# Side-chain substitutions in a minibinder for uracil-DNA glycosylase

The target is uracil-DNA glycosylase from Carnobacterium, a repair enzyme that removes uracil from DNA. The site centers on β-strands rich in lysine and arginine, with neighboring loops.

Target sequence: MKGSELVDTILTKKMIEEAKRKTEKYAVEGFLAGQGPKNPKFMLIGEAPGEVEAMETGVPFSGRAGKELMRFFDLLEVTREDVYITSPFRSRPYKIKEKLDRKTGEITSRKYNRAPNKKELLAHAPLIDYEIDQIQPPFILTMGNIGLQRLLGKDKKVGQVHGELIISPILKLKNNGLDGYEWTEKEYAIFSNFSPSVYFL

Starting 86-residue minibinder: GVDELLRKALEEVEKAFPADEYDVHSVIRLEDPSTGSPRLYGVVKRKADDAPVLAGVDVDSSGNMRIYPVEDPEIWAEVEEVQAQD

Here is the predicted structure of the unmutated complex.
Amino acid sequence: MKGSELVDTILTKKMIEEAKRKTEKYAVEGFLAGQGPKNPKFMLIGEAPGEVEAMETGVPFSGRAGKELMRFFDLLEVTREDVYITSPFRSRPYKIKEKLDRKTGEITSRKYNRAPNKKELLAHAPLIDYEIDQIQPPFILTMGNIGLQRLLGKDKKVGQVHGELIISPILKLKNNGLDGYEWTEKEYAIFSNFSPSVYFL
Amino acid sequence: GVDELLRKALEEVEKAFPADEYDVHSVIRLEDPSTGSPRLYGVVKRKADDAPVLAGVDVDSSGNMRIYPVEDPEIWAEVEEVQAQD
């Protein structure tokens, strides 16, 4: 089946282009805007796109780990049309590793997934702030530590809080990012769960 | 370039780990995540008991290489990720 694409993002073209420009010299590739309805049943926040999502499909959770999430959606009787799917970082962060095999004498060079770093997360932070503010989701499901910690700070760990309903203000950029992060006045309902993949949705 | 660096590192690892006692499998180049500087490692196995050995390769400004043992489990995990790709 050719990947069906939910093309409706609430991000503006200018926001997307600015985000791409902020990371153009980093070891990142591709770009995945958030997708889903403006009035979702909930918002899903993953970590970052993998290679398939970023370079092939353009659809969140269309790689290996995403297939497991879609089966979970089936059990919950929700579809992509019910959920706004996004992530703190919109590009595939990678690192290059080279290997010289002694027996063959051959050198290989491959890209490996990595977690987005602080400056990468900061560069894309305005996007998720905008999505949350505009959508005002009834609750947020985070998959993995990166999404959880983007909202609730580095002291929160999925292993400590998974499956709990957390009612809390969340972190948003302060003064367009010039002054780091600040807490919202509004509280949000948040559930956290483990990611199907360490570095991807 | 990277090719010459890896081949020189392999030669130095082979000198440090003689073939009658060790099997040298590969040399791997990783980037330092904080600086982007290259890090070089030799993947070695001791023949007597198949114990894995991970050797680091420091390169000075003159291009001289020094071999040191690697015990950091995070570095071991990074190297194993590359080996798993076969």
């Amino acid at each position: 089946m050719k990947g069906s694409e939910l093309v409706d993002t609430i991000l503006t073209k200018k926001m997307i282009e600015e985000a791409k420009r902020k990371t153009e010299k980093y070891a990142v590739e591709g770009f995945l805007a958030g997708q889903g309805p403006k009035n979702p049943k909930f918002m899903l926040i993953g970590e970052a796109p993998g290679e398939v999502e970023a370079m092939e499909t353009g659809v969140p959770f269309s790689g290996r780990a995403g297939k497991e999430l879609m089966r979970f959606f089936d059990l919950l009787e929700v579809t992509r049309e019910d959920v706004y799917i996004t992530s703190p970082f919109r590009s595939r962060p990678y690192k290059i590793k080279e290997k010289l095999d002694r027996k063959t004498g051959e050198i290989t060079s491959r890209k490996y997934n990595r977690a987005p770093n602080k400056k990468e997360l900061l560069a894309h932070a305005p996007l998720i702030d905008y999505e949350i503010d505009q959508i005002q989701p009834p609750f947020i499901l985070t998959m993995g530590n990166i999404g959880l910690q983007r909202l609730l700070g580095k002291d929160k760990k999925v292993g400590q809080v998974h499956g709990e309903l957390i009612i809390s203000p969340i972190l948003k950029l302060k003064n367009n990012g010039l002054d780091g992060y600040e807490w919202t006045e509004k509280e949000y309902a948040i559930f956290s769960n483990f990611s199907p993949s360490v570095y991807f949705l | 370039g990277v090719d010459e660096l890896l081949r020189k590192a392999l030669e130095e690892v082979e000198k440090a780990f003689p073939a009658d006692e060790y099997d040298v499998h590969s040399v791997i180049r990783l980037e330092d995540p904080s600086t982007g500087s290259p890090r070089l490692y030799g993947v070695v196995k001791r023949k007597a008991d198949d114990a894995p050995v991970l050797a680091g390769v420091d390169v000075d400004s003159s291009g001289n290489m020094r071999i040191y043992p690697v015990e950091d489990p995070e570095i071991w995990a990074e190297v194993e990720e590359v080996q798993a790709q076969d």

Every structure and outcome here is a computational prediction, and binding has not been measured. Each trial is compared with the baseline, the best design so far. In the starting model, the binder's first strand pairs with the target backbone at Glu98, Leu100 and Arg102, while its helices add side-chain contacts.

## Trial 1: D3E/E81Y

D3E/E81Y outperforms the starting design in silico and becomes the baseline. In the binder's first helix, Glu3 rests against target Ile107, as aspartate did. In its second helix, Tyr81 trades a salt bridge with target Lys97 for packing against Tyr199 and Leu201. Strand pairing also extends, joining binder Glu31 to target Ile96. Neither mutation can be credited alone.

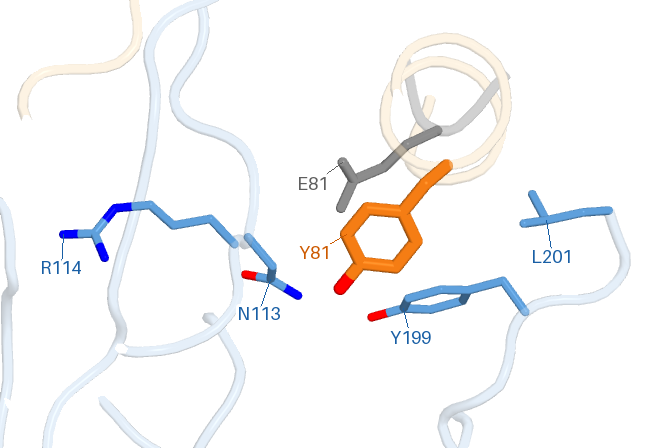
E81Y near target Tyr199 and Leu201, with the old binder overlaid on the new pose, the old side chain gray, the new one orange and target residues blue. Throughout, dashed lines are the polar contacts of just the one model drawn; some don't hold up in repeat predictions, and the text doesn't count them.

## Trial 2: Y81R

Y81R roughly matches the baseline and is not kept. Arginine gives up the tyrosine's contacts with target Tyr199 and Leu201, while binder Asp32 gains one with target Arg114. The aromatic packing therefore seems dispensable.

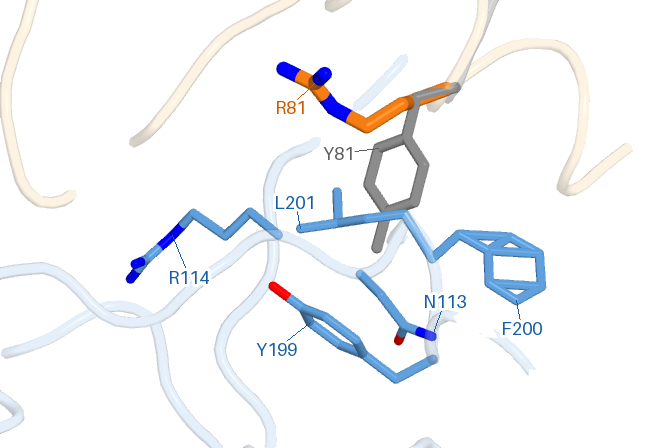
Y81R near target Arg114, Tyr199 and Leu201.

## Trial 3: L30N/A84I

With L30N/A84I, the design underperforms by a wide margin in silico. Leu30, on the binder's first strand, lies against target Lys97, which asparagine only grazes. In the second helix, Ile84 loses alanine's marginal contact with target Tyr199. Lost nonpolar packing may be responsible, though the mutations' effects cannot be separated here.

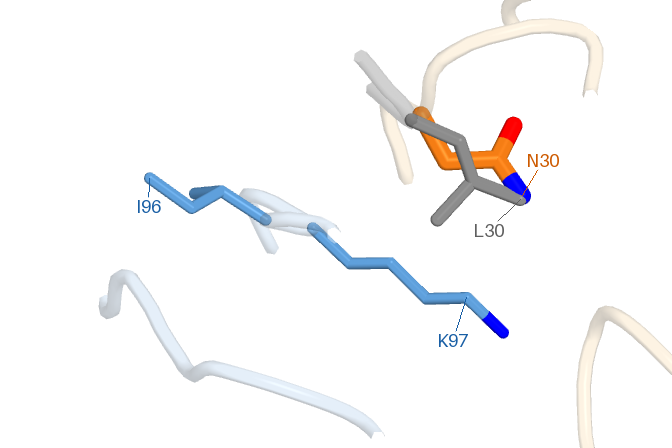
L30N beside target Ile96 and Lys97.

## Trial 4: I28E

I28E outperforms the baseline in silico and is carried forward. On the binder's pairing strand, isoleucine contacts target Lys99. Glutamate preserves that contact and adds packing and a salt bridge with Lys97. It probably suits these lysines because its methylene groups can lie along their hydrocarbon stems while its carboxylate meets a charged tip.

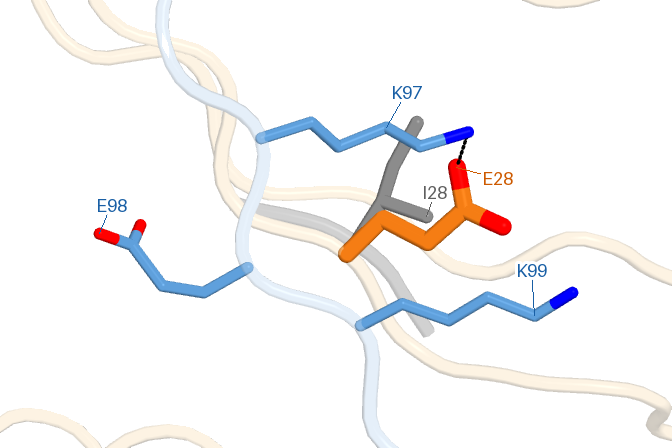
I28E beside target Lys97, Glu98 and Lys99.

## Trial 5: L10I/S26Q

The L10I/S26Q variant underperforms in silico. Binder Ile10, in the first helix, still meets target Leu100 and Arg102, and Gln26, on the strand, still meets target Lys99. These retained contacts do not explain the decline, although nearby binder Val24 loses its backbone hydrogen bond to target Arg102.

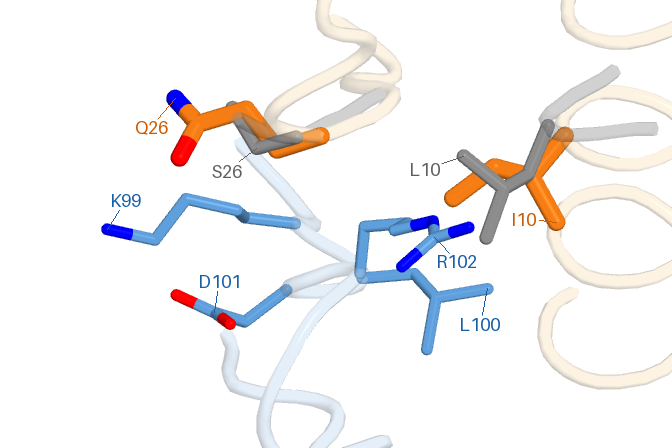
L10I/S26Q beside target Lys99, Leu100, Asp101 and Arg102.

## Trial 6: L10D/Q85L

In silico, L10D/Q85L greatly underperforms the baseline. Binder Asp10 keeps leucine's partners and adds a salt bridge to target Arg102, but places a charge against nonpolar Leu100. At the end of the binder's second helix, Gln85 contacts target Tyr112 and Asn113 and hydrogen-bonds to the Asn113 backbone. Leucine's side chain cannot form that bond and finds no lasting contact. Either change could be costly.

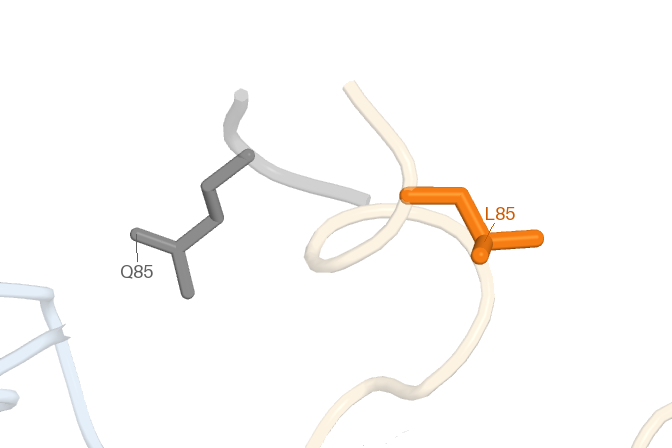
Q85L, with the old binder overlaid on the new pose and no target residue close enough to draw.

## Trial 7: Q85N

Q85N underperforms in silico despite preserving the amide. The contacts with target Tyr112 and Asn113 disappear, as does the salt bridge from binder Asp86 to target Arg110. Asparagine is one methylene shorter than glutamine, suggesting that reach matters as well as chemistry.

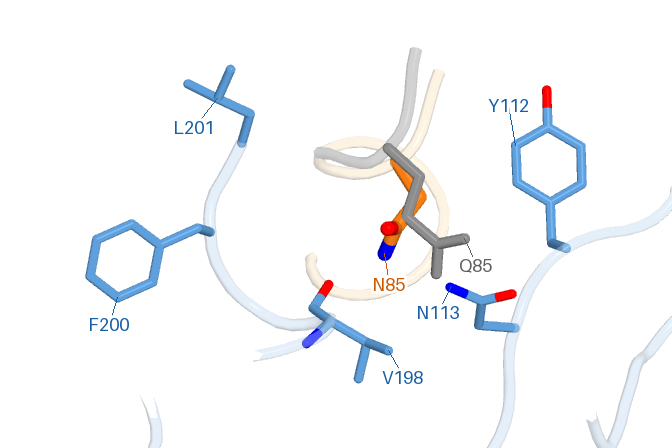
Q85N near target Tyr112, Asn113 and Val198.

## Trial 8: L30N

On its own, L30N underperforms severely in silico. Binder Leu30 now nestles against target Lys95 and Lys97, whereas asparagine only brushes them, and binder Asp32 loses its salt bridge to target Arg114. L30N is thus damaging even without A84I. The lysine stems apparently act as a hydrophobic surface that a short polar side chain covers poorly.

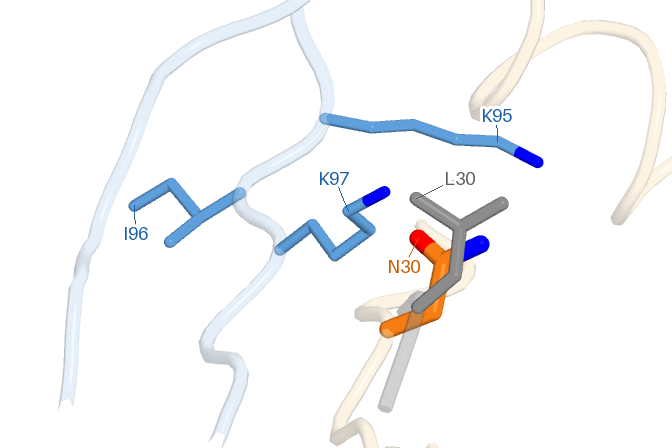
L30N beside target Lys95, Ile96 and Lys97.

## Trial 9: L30I/S34Y

The pair L30I/S34Y underperforms heavily in silico. Binder Ile30 retains contact with target Lys97 but not Lys95, and Tyr34, in the following loop, loses serine's hydrogen bond to the target Ala27 backbone. Pairing between binder Glu31 and target Ile96 also breaks. Isoleucine's branching may fit poorly, but the bulky tyrosine could equally be responsible.

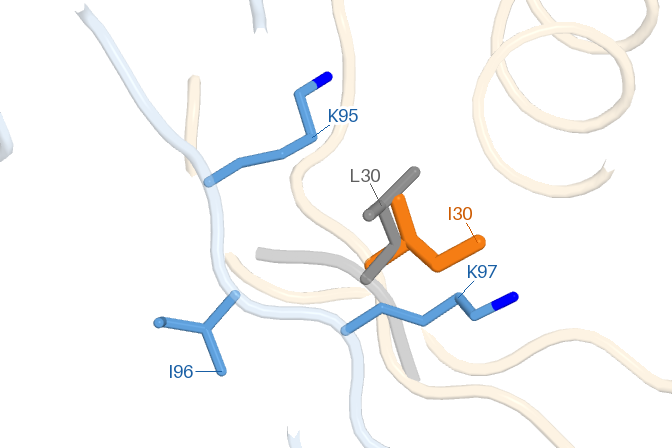
L30I beside target Lys95, Ile96 and Lys97.

## Trial 10: V2L/V27F

V2L/V27F sharply underperforms in silico. In the baseline, Val2 in the binder's first helix touches target Glu98, while Val27 on the strand both pairs with and leans against target Leu100. The variant cannot be placed reliably on the target, so crowding by the larger side chains is only a conjecture.

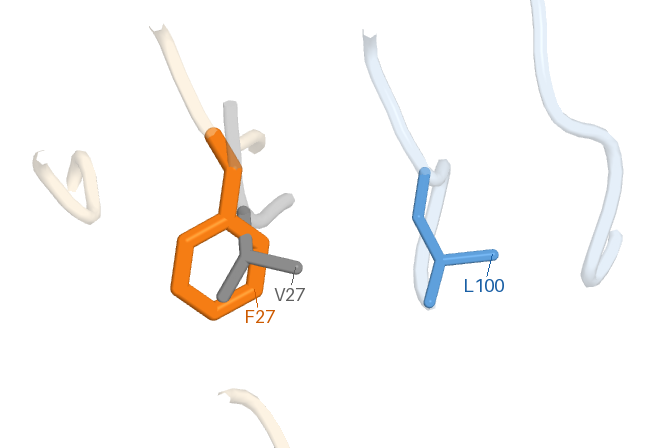
V27F beside target Leu100, with the variant overlaid on the earlier design's pose.

## Trial 11: S26Q/Q85H

S26Q/Q85H underperforms the baseline by a large margin in silico. Binder Gln26 only skims target Lys99, where serine sits closely, and His85 loses glutamine's contacts with target Tyr112 and Asn113. The ring may be unable to reproduce glutamine's hydrogen-bond geometry, though S26Q may also contribute.

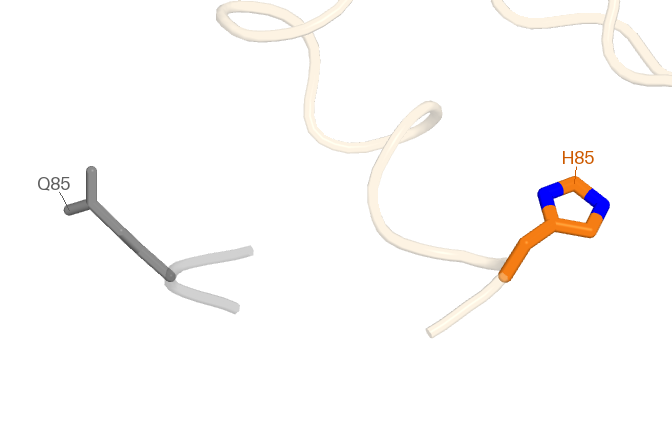
Q85H, with the old binder overlaid on the new pose and no target residue near enough to show.

## Trial 12: L30A/D86P

Combining L30A and D86P gives a design that greatly underperforms in silico. Binder Ala30 scarcely reaches the target, leaving little of leucine's packing. At the binder's C terminus, proline removes Asp86's salt bridges to target Lys97 and Arg110 and its hydrogen bond to Tyr112. Both losses plausibly matter.

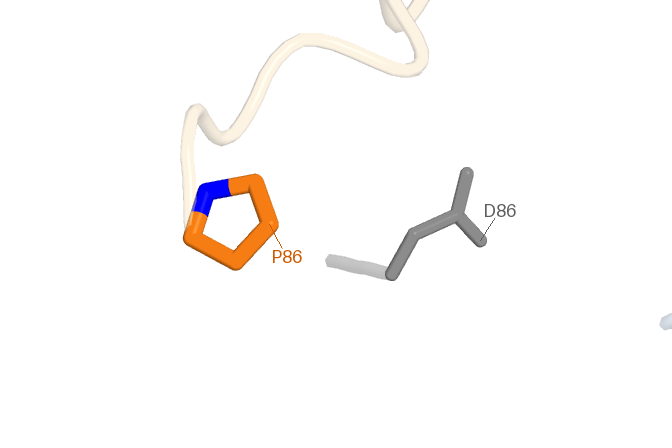
D86P, with the old binder overlaid on the new pose and no target residue within drawing range.

## Trial 13: P38S/Y81E

P38S/Y81E outperforms in silico and becomes the baseline. Position 38, on the binder's second strand, has no persistent target contact as either residue. Binder Tyr81 by now only grazes the target, whereas glutamate settles against target Tyr199. An acid may suit this basic region, and replacing proline may favor a regular strand, but neither effect is isolated.

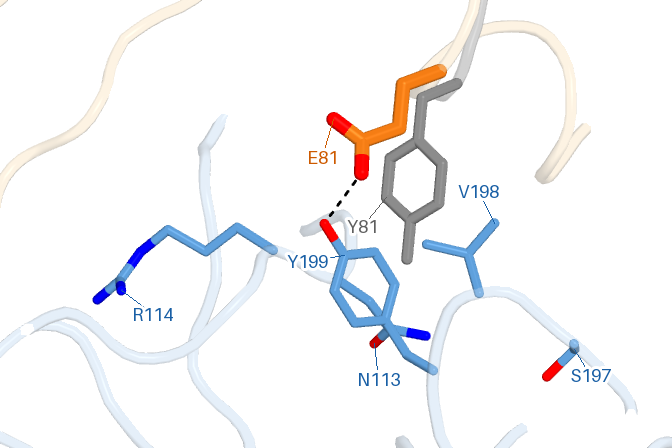
Y81E near target Asn113, Arg114 and Tyr199.

## Trial 14: V2G/E78Q

V2G/E78Q performs about level with the baseline in silico and is not adopted. Binder Gly2 loses valine's contact with target Glu98, and Gln78, in the second helix, gives up a salt bridge to target Lys95. Binder Leu6 gains contact with target Ile107. The lost interactions appear either minor or compensated.

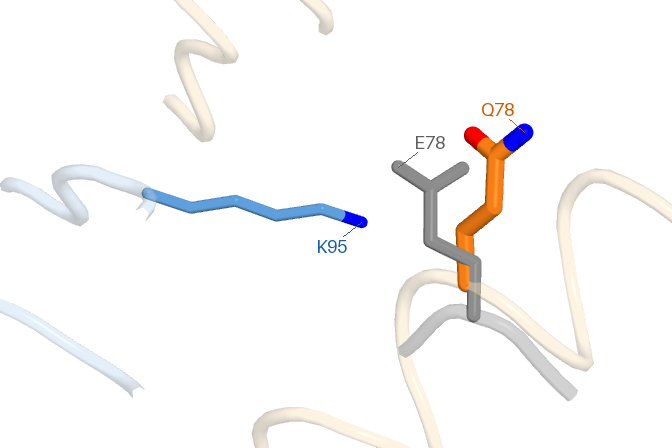
E78Q beside target Lys95.

## Trial 15: R29L/E31I

R29L/E31I makes little difference in silico, so the baseline stands. Both binder strand positions keep their backbone hydrogen bonds, to target Glu98 and Ile96 respectively. Target Glu98 loses its salt bridge with binder Arg29 but also the nearby like charge of binder Glu31, and these effects may cancel.

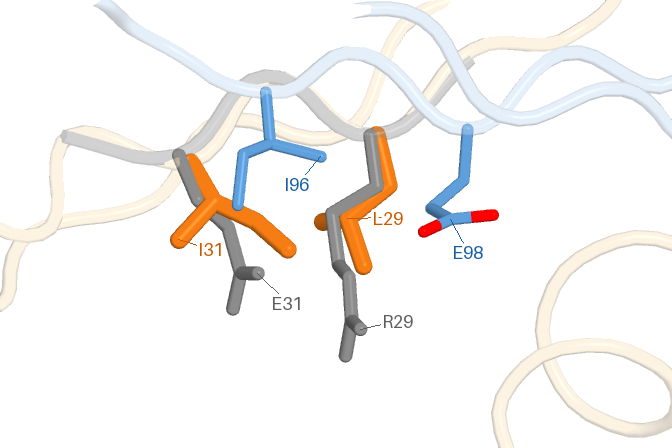
R29L/E31I beside target Ile96 and Glu98.

## The final design

The best design comes from trial 13 and far outperforms the start in silico, with a confidently predicted interface. Its net mutations are D3E/I28E/P38S, since position 81 returns to glutamate.

Final sequence: GVEELLRKALEEVEKAFPADEYDVHSVERLEDPSTGSSRLYGVVKRKADDAPVLAGVDVDSSGNMRIYPVEDPEIWAEVEEVQAQD

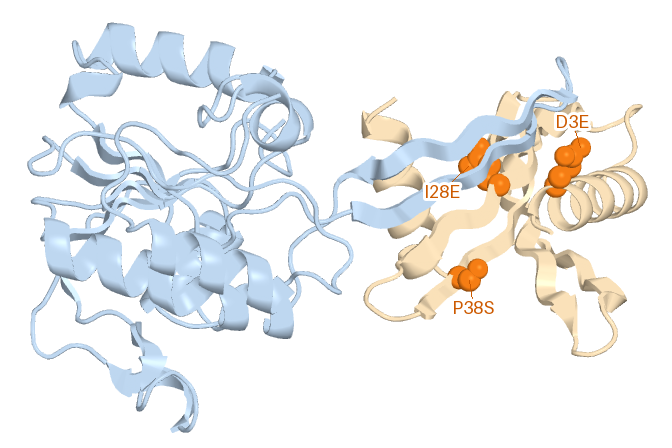
The final complex, with the target pale blue, the binder pale orange and side chains that differ from the start as orange spheres.

## What this target wants from a binder

The predictions favor a strand whose backbone, at binder positions 25, 27, 29 and 31, pairs with target Arg102, Leu100, Glu98 and Ile96. Its side chains should address both parts of the target's lysines, with glutamate at 28 for their charge and leucine at 30 for their stems. At the binder's C terminus, the models prefer glutamine at 85 to reach the target Asn113 backbone. Paired mutations offer less direct support for keeping binder Leu10, Ser26, Val27, Ser34 and Asp86.

Binder positions 78 and 81 appear tolerant, as do the side chains at 29 and 31 when changed together. The predictions most clearly disfavor a short polar residue at 30 and a shortened amide at 85. More tentatively, they argue against alanine or isoleucine at 30, leucine or histidine at 85, an acid at 10 and a bulky ring at 27.